# Design review: a minibinder against a DUF2147 domain-containing protein

The site on this target, a DUF2147 domain-containing protein from Hyphomicrobiales, poses a problem of mixed chemistry. Its strands and loops place nonpolar side chains among charged and polar ones, and a binder that covers them has to make up for the water it displaces.

Target sequence: MRKARLLNPVIPHFAGLRMPVLASAALIAGLSTAHADAIDGAWCSDNGRRIAIEGSSVTTPRGVRMQGAYTRHTFAFTMPGEEVDAGAPVDMVLQGEYRVRVKIGAGEVQVWQRCSPGIS

Starting minibinder, 66 residues: SIPDLLEMSNEEAVEYIRQIVREQYGQELSQETLEEIVEIVKEMGDDAEDAYNIAMNLIRIYVPPQ

Predicted structure:
Amino acid sequence: MRKARLLNPVIPHFAGLRMPVLASAALIAGLSTAHADAIDGAWCSDNGRRIAIEGSSVTTPRGVRMQGAYTRHTFAFTMPGEEVDAGAPVDMVLQGEYRVRVKIGAGEVQVWQRCSPGIS
Amino acid sequence: SIPDLLEMSNEEAVEYIRQIVREQYGQELSQETLEEIVEIVKEMGDDAEDAYNIAMNLIRIYVPPQ
């Protein structure tokens, strides 16, 4: 039964999902040590909006979890359809340990602070 | 290949960013805004690549919408 040589096409090269595997181990190692001087964490505006960042994952003001463009000092994403600002690009750049510059769509540049209890 | 904004003088970095804004966005940022971008980049950037990424993000923050 050699025809079964099992050239099993078990390899759906939808192994496109292999990408996630490559990142898993390295991400865990770096996460906990850069918190104080990295953009990770929950950010709050003066008018009560919240954006929370954990690596490339962001939780939007209405609680939608999605992926964005993460670096240690910057973050960028597009507001999902659930948001008042649906479709607006959001650009964020850290400003010291406790503040972040935020621009949402064509709006004014804002400065947000870490959410309580991150405020001392 | 990535320019080292941290090794440039402030004036050189300002002109570099001014040129990027003109070439990539067709826009003109004020001198004060360009100086602010450079100040932030030099204060926060860890190395050439990090500084470059910060600068490019700040440009998107400060460039007016089309």
């Amino acid at each position: 039964m050699r025809k079964a040589r099992l050239l099993n096409p078990v390899i759906p090269h939808f192994a496109g999902l292999r990408m996630p595997v490559l990142a898993s181990a390295a991400l865990i190692a770096g996460l906990s040590t850069a918190h104080a001087d990295a953009i990770d964490g929950a950010w709050c505006s003066d008018n009560g909006r919240r954006i929370a960042i954990e690596g490339s994952s962001v939780t939007t003001p209405r609680g939608v979890r999605m992926q964005g463009a993460y670096t240690r000092h910057t973050f960028a994403f597009t507001m999902p359809g659930e948001e008042v600002d649906a479709g607006a690009p959001v650009d964020m750049v850290l400003q010291g340990e406790y503040r972040v510059r935020v621009k949402i769509g064509a709006g004014e540049v804002q400065v947000w602070q870490r959410c309580s209890p991150g405020i001392s | 290949s990535i320019p080292d904004l941290l090794e440039m003088s402030n004036e050189e970095a300002v002109e570099y960013i001014r040129q990027i804004v003109r070439e990539q966005y067709g826009q003109e940022l004020s001198q004060e805004t360009l100086e602010e971008i450079v100040e932030i980049v030099k204060e926060m950037g860890d190395d050439a690549e990090d500084a470059y990424n910060i600068a490019m993000n700040l440009i998107r923050i400060y460039v007016p919408p089309q």

All structures and effects on binding are computed predictions, not measurements. Each mutant is made from, and compared with, the best design so far, called the template.

## Isoleucine 61 to arginine

The predicted interaction with the target suffers when isoleucine 61 becomes arginine. From the binder's third helix, Ile61 lies against target Asp91, Met92, Val93, Lys103 and Val109, with a backbone hydrogen bond to Lys103. Arginine instead touches target Pro89 and forms a salt bridge with Asp91, and the binder docks differently. The charge pair apparently cannot replace the lost packing.

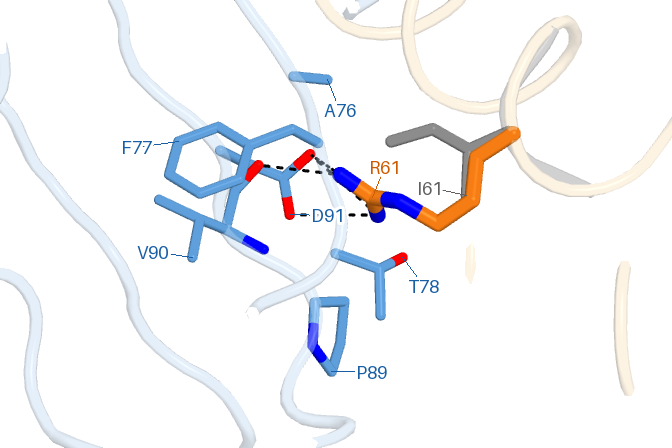
Isoleucine 61 (gray) to arginine (orange) near target Pro89 and Asp91 (blue), with the old binder laid onto the new pose. In every panel, a dashed line is a polar contact in that particular model; the text follows the consensus of the predictions, so the two can differ.

## Arginine 60 to tryptophan

With arginine 60 changed to tryptophan, modelled binding is far weaker than in the template. This third-helix position trades a salt bridge with target Asp91 for a hydrogen bond and packing. The second helix gains contacts, but binder Asn57 leaves target Val93 and binder Ile61 leaves target Met92. Both lost charge and added bulk may contribute.

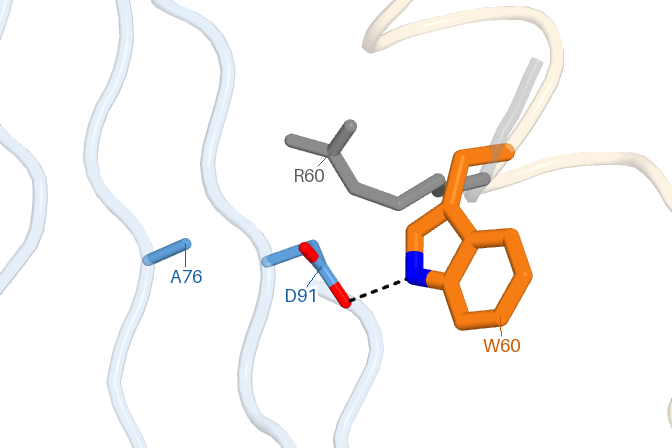
Arginine 60 to tryptophan, with target Ala76 and Asp91.

## Isoleucine 54 to valine

Mutating isoleucine 54 to valine leaves predicted affinity about level with the template. The smaller third-helix side chain rests on target Thr74 instead of His73. Binder Met44 gains a backbone hydrogen bond to target His73, while binder Ile61 loses target Met92 and Lys103. These shifts may cancel, and Ile54 stays.

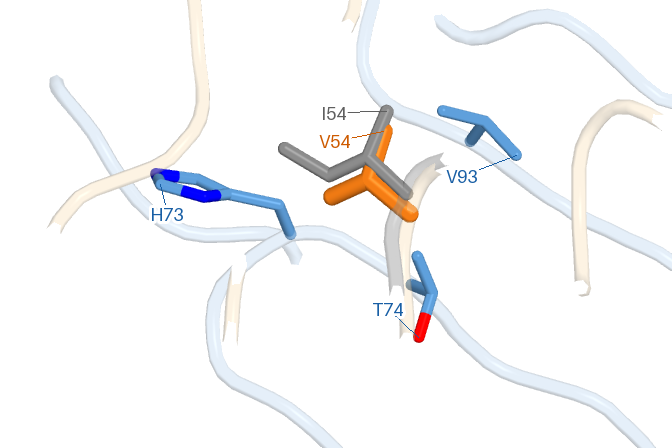
Isoleucine 54 to valine, with target His73, Thr74 and Val93.

## Methionine 44 to arginine and aspartate 46 to proline

Changing methionine 44 to arginine and aspartate 46 to proline makes the computed hold on the target much looser. In the template, second-helix Met44 sits against target His73 and Leu94, and Asp46 in the following loop pairs with target Arg72. The mutant cannot be placed reliably, so contacts cannot apportion the blame.

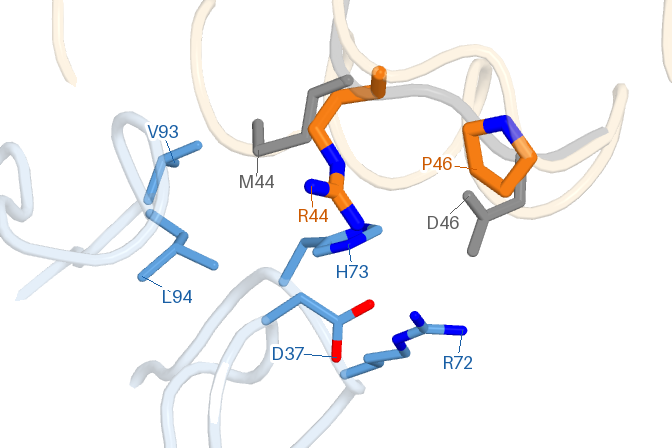
Methionine 44 to arginine and aspartate 46 to proline, laid onto the earlier design's pose near target Arg72, His73 and Leu94.

## Glutamate 39 to glutamine

One would expect the glutamate 39 to glutamine mutant to bind more tightly than the template. The mutation removes a negative charge from the second helix, but neither residue touches the target consistently, so contacts do not explain the gain. This mutant becomes the template.

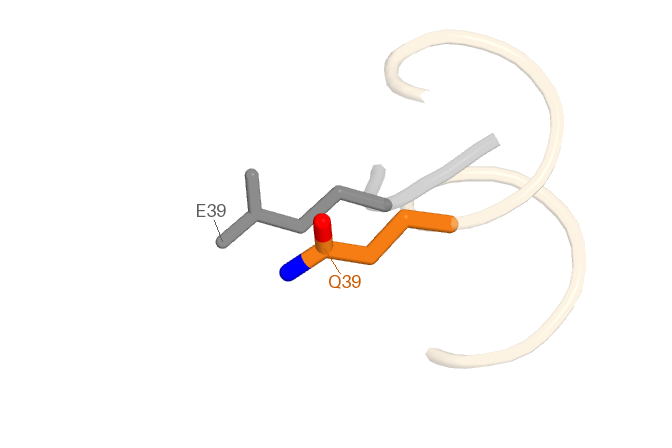
Glutamate 39 to glutamine, with no target residue close enough to draw.

## Glutamate 7 to alanine and asparagine 57 to valine

Together, glutamate 7 to alanine and asparagine 57 to valine are predicted to benefit binding. Binder position 7, in a loop, has no lasting target contact in either form. On the third helix, Asn57 meets target Thr74 and Val93, and valine keeps both and adds Asp91. A compact nonpolar group plausibly suits this strand surface, although neither mutation is tested alone. Both carry forward.

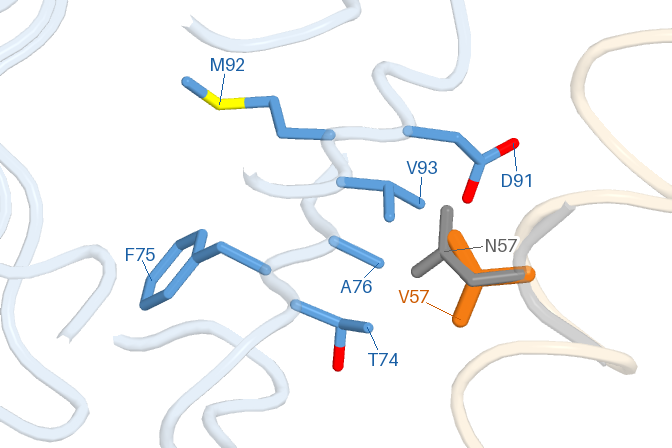
Asparagine 57 to valine, with target Thr74, Asp91 and Val93.

## Aspartate 50 to glutamate

The modelled interaction suffers badly on changing aspartate 50 to glutamate. Either acid hydrogen-bonds from the third helix to target His73, and glutamate also leans against it, so the contacts do not account for the loss. The extra methylene may fit the spacing poorly.

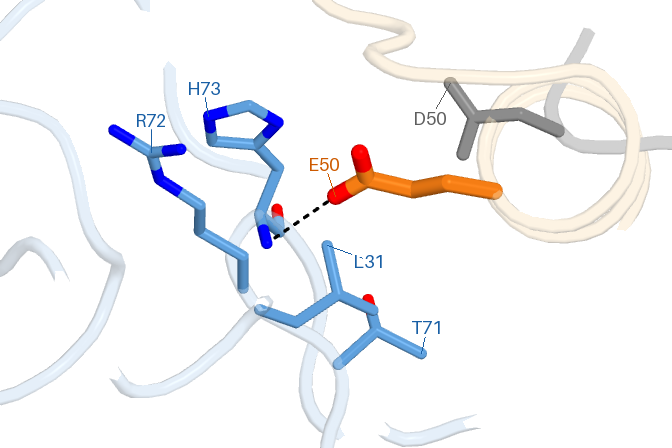
Aspartate 50 to glutamate, with target Thr71, Arg72 and His73.

## Glutamate 36 to leucine

In the glutamate 36 to leucine mutant, predicted binding is stronger than in the template. Second-helix Glu36 pairs with target Arg101 in the starting design but has no stable partner in the current template, and leucine only grazes that arginine. The gain may be indirect: binder Ile40 now packs against target Gln95, binder Glu43 hydrogen-bonds to it, and binder Met44 adds a backbone hydrogen bond to target His73. Leu36 joins the template.

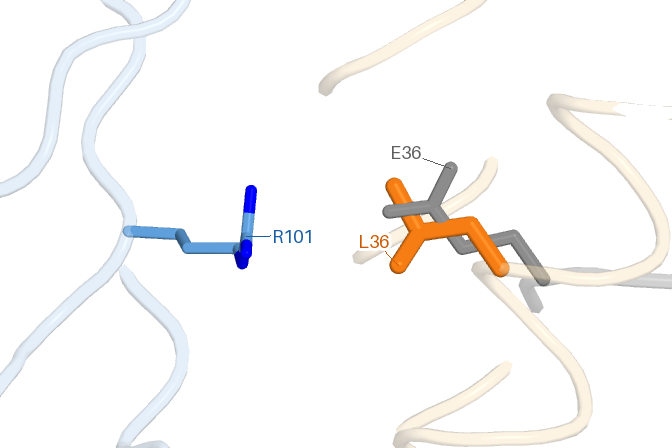
Glutamate 36 to leucine, with target Arg101.

## Aspartate 46 to proline

Mutating aspartate 46 to proline alone sharply decreases predicted affinity. The binder loop gives up its salt bridge with target Arg72 and rests against His73 instead. Lost charge is a likely cause, though proline also constrains the backbone. This mutation could have sufficed to damage the earlier double mutant.

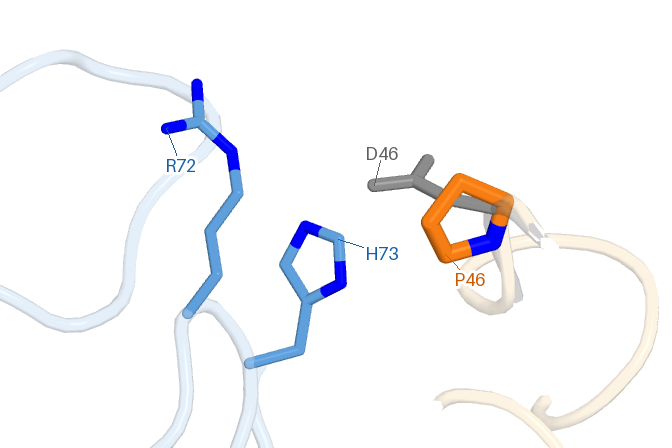
Aspartate 46 to proline, with target Arg72 and His73.

## Glutamine 39 to threonine

Changing glutamine 39 to threonine leaves the computed hold about the same. Binder Gln39 by now brushes target Gln95, whereas threonine has no persistent contact, and binder Ile54 picks up target Thr74. That light touch on Gln95 seems dispensable, but the template keeps glutamine.

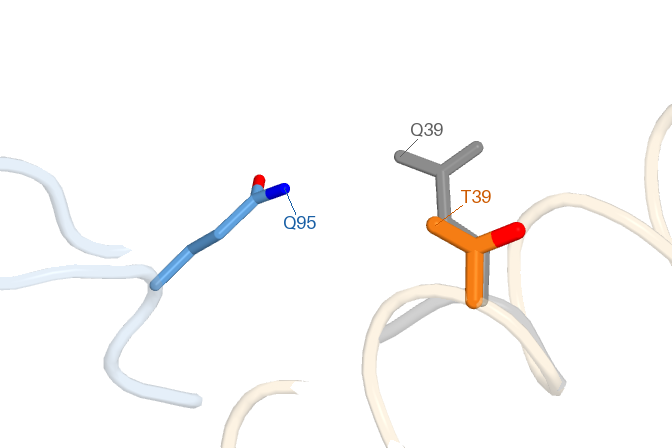
Glutamine 39 to threonine, with target Gln95.

## Methionine 44 to serine

The methionine 44 to serine mutant is expected to bind more weakly than the template. Methionine spreads across target His73, Leu94, Gln95 and Gly96. Serine keeps the backbone hydrogen bond to His73 and adds a bond to the Leu94 backbone, but loses the packing. New contacts from binder Leu36 and Glu43 apparently do not compensate.

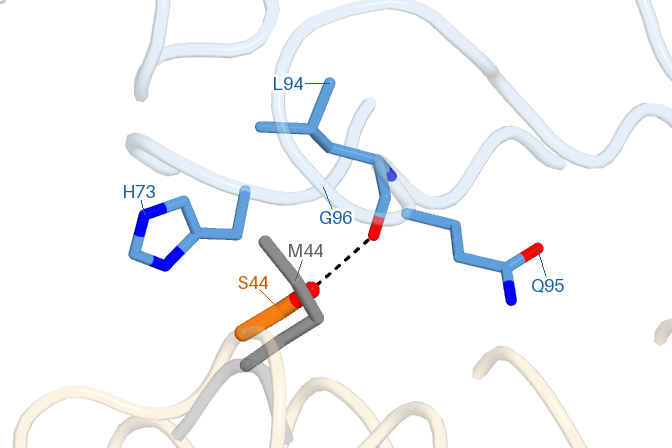
Methionine 44 to serine, with target His73, Leu94, Gln95 and Gly96.

## Tyrosine 62 to alanine

Tyrosine 62 to alanine is predicted to be highly detrimental. At the end of the third helix, tyrosine hydrogen-bonds to target Arg101 and lies against Val109, and alanine does neither. Binder Ile40 also loses target Gln95 and Arg101, and binder Glu43 loses its bond to Gln95, suggesting that tyrosine helps seat the second helix.

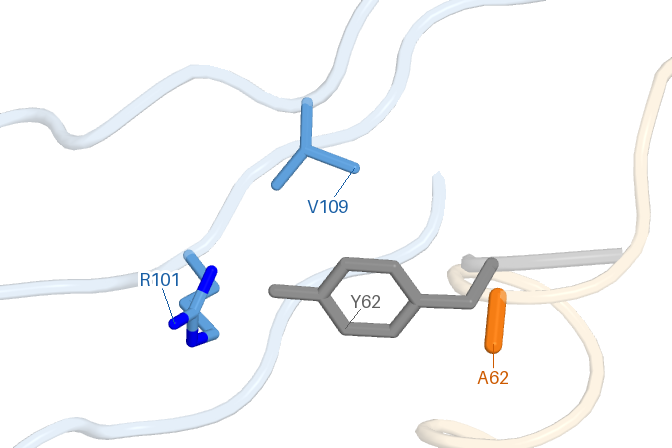
Tyrosine 62 to alanine, with target Arg101 and Val109.

## Valine 57 to leucine and leucine 58 to histidine

With valine 57 to leucine and leucine 58 to histidine, the predicted interaction suffers greatly. Both template residues contact target Val93, and binder Val57 also reaches target Thr74 and Asp91. No dependable bound arrangement emerges for the mutant. Crowding at 57 or polarity at 58 could be responsible, but the two are not separated.

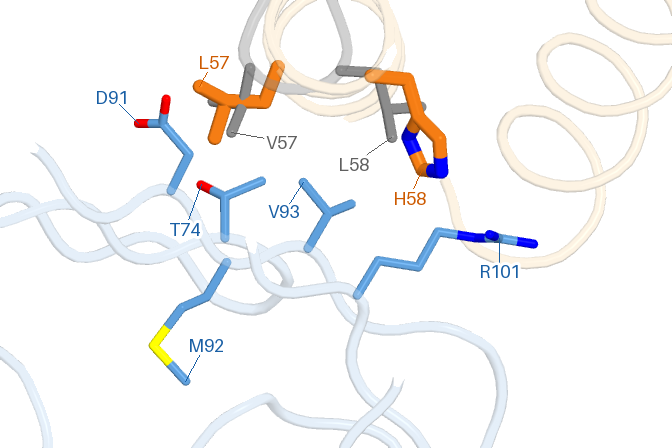
Valine 57 to leucine and leucine 58 to histidine, with target Thr74, Asp91 and Val93.

## Tyrosine 62 to glutamine

In the tyrosine 62 to glutamine mutant, modelled binding is weaker than in the template. Glutamine only skims target Arg101 and Val109. Binder Ile40 again loses target Arg101, and binder Glu43 its bond to target Gln95. Glutamine's reach may explain why it costs less than alanine, without matching the aromatic ring.

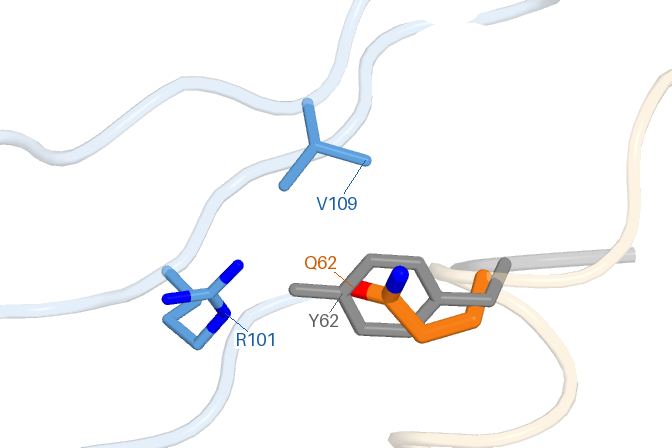
Tyrosine 62 to glutamine, with target Arg101 and Val109.

## Valine 57 to lysine

Mutating valine 57 to lysine decreases predicted affinity. Lysine retains valine's partners, reaches target Ala76 and forms a salt bridge with target Asp91. However, binder Asn53 loses its hydrogen bonds to target Thr71 and Thr74. Accommodating the long charged chain probably costs more than the salt bridge returns.

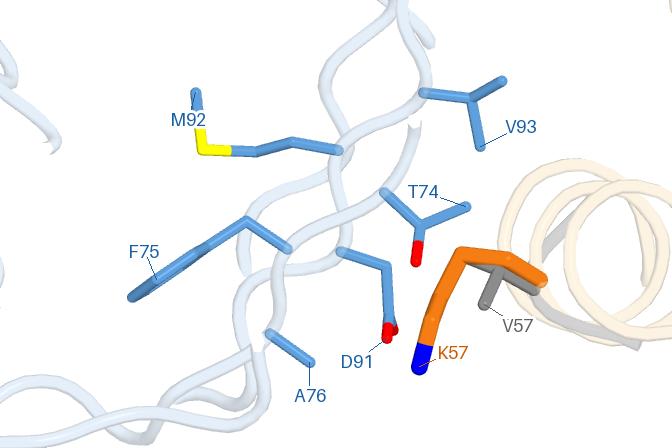
Valine 57 to lysine, with target Thr74, Ala76, Asp91 and Val93.

## Methionine 44 to histidine

Changing methionine 44 to histidine loosens the computed hold. Histidine keeps methionine's contacts and adds hydrogen bonds to target Asp37 and the Gly96 backbone. Yet binder Asp46 now lies near the like-charged target Asp37, and binder Ile40 and Glu43 lose target Arg101 and Gln95, respectively. Taken with serine, this suggests that flexible nonpolar packing matters more here than extra hydrogen bonds.

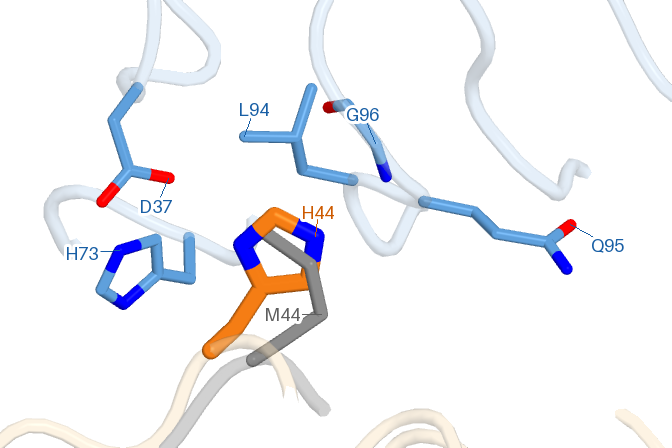
Methionine 44 to histidine, with target Asp37, His73, Leu94, Gln95 and Gly96.

## Isoleucine 61 to glutamine

One would expect the isoleucine 61 to glutamine mutant to bind far more weakly than the template. Glutamine hydrogen-bonds to target Arg101 and the backbones of Asp91 and Arg101, and still touches Lys103 and Val109. It loses the packing on target Asp91 and Val93 and the backbone bond to Lys103, while the second helix sheds contacts with target Gln95 and Gly96. As with arginine, a polar group seems a poor substitute for branched hydrocarbon.

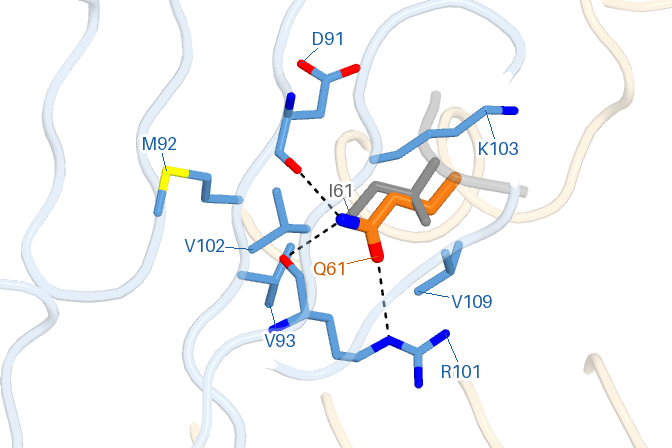
Isoleucine 61 to glutamine, with target Asp91, Val93, Arg101, Lys103 and Val109.

## Glutamate 7 to alanine, glutamate 36 to leucine, glutamate 39 to glutamine and asparagine 57 to valine

The best design overall carries these four mutations. It is predicted to bind far better than the starting design, with a confidently modelled interface.

Final sequence: SIPDLLAMSNEEAVEYIRQIVREQYGQELSQETLELIVQIVKEMGDDAEDAYNIAMVLIRIYVPPQ

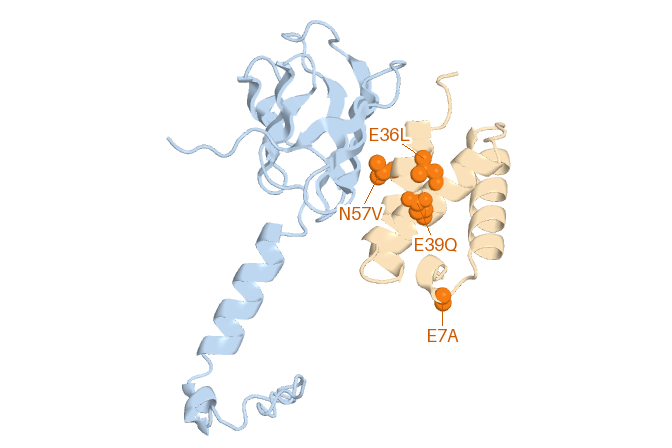
The final complex, with the target pale blue, the binder pale orange and side chains that differ from the start as orange spheres.

The predictions favor a nonpolar center on the binder's third helix: compact Val57 and branched Ile61 over target Val93, with Leu58 alongside, though Leu58 is never varied alone. Beside it, they favor tyrosine at binder position 62, spanning target Arg101 and Val109, and flexible methionine at 44, covering target His73 and Leu94 through Gly96.

Around that center, they favor specific polar pairs: binder Asp46 with target Arg72, short binder Asp50 with target His73, and binder Arg60 with target Asp91. Binder Asn53 and Glu43 supply further hydrogen bonds, untested by direct mutation. Uncharged residues fare better than glutamate at binder positions 36 and 39, and position 54 tolerates valine.

The predictions argue against removing the salt bridges at 46 and 60, lengthening the acid at 50, or dropping the ring at 62. They also disfavor trading nonpolar side chains at 44, 57 or 61 for polar ones, even when the replacement makes a new hydrogen bond or salt bridge.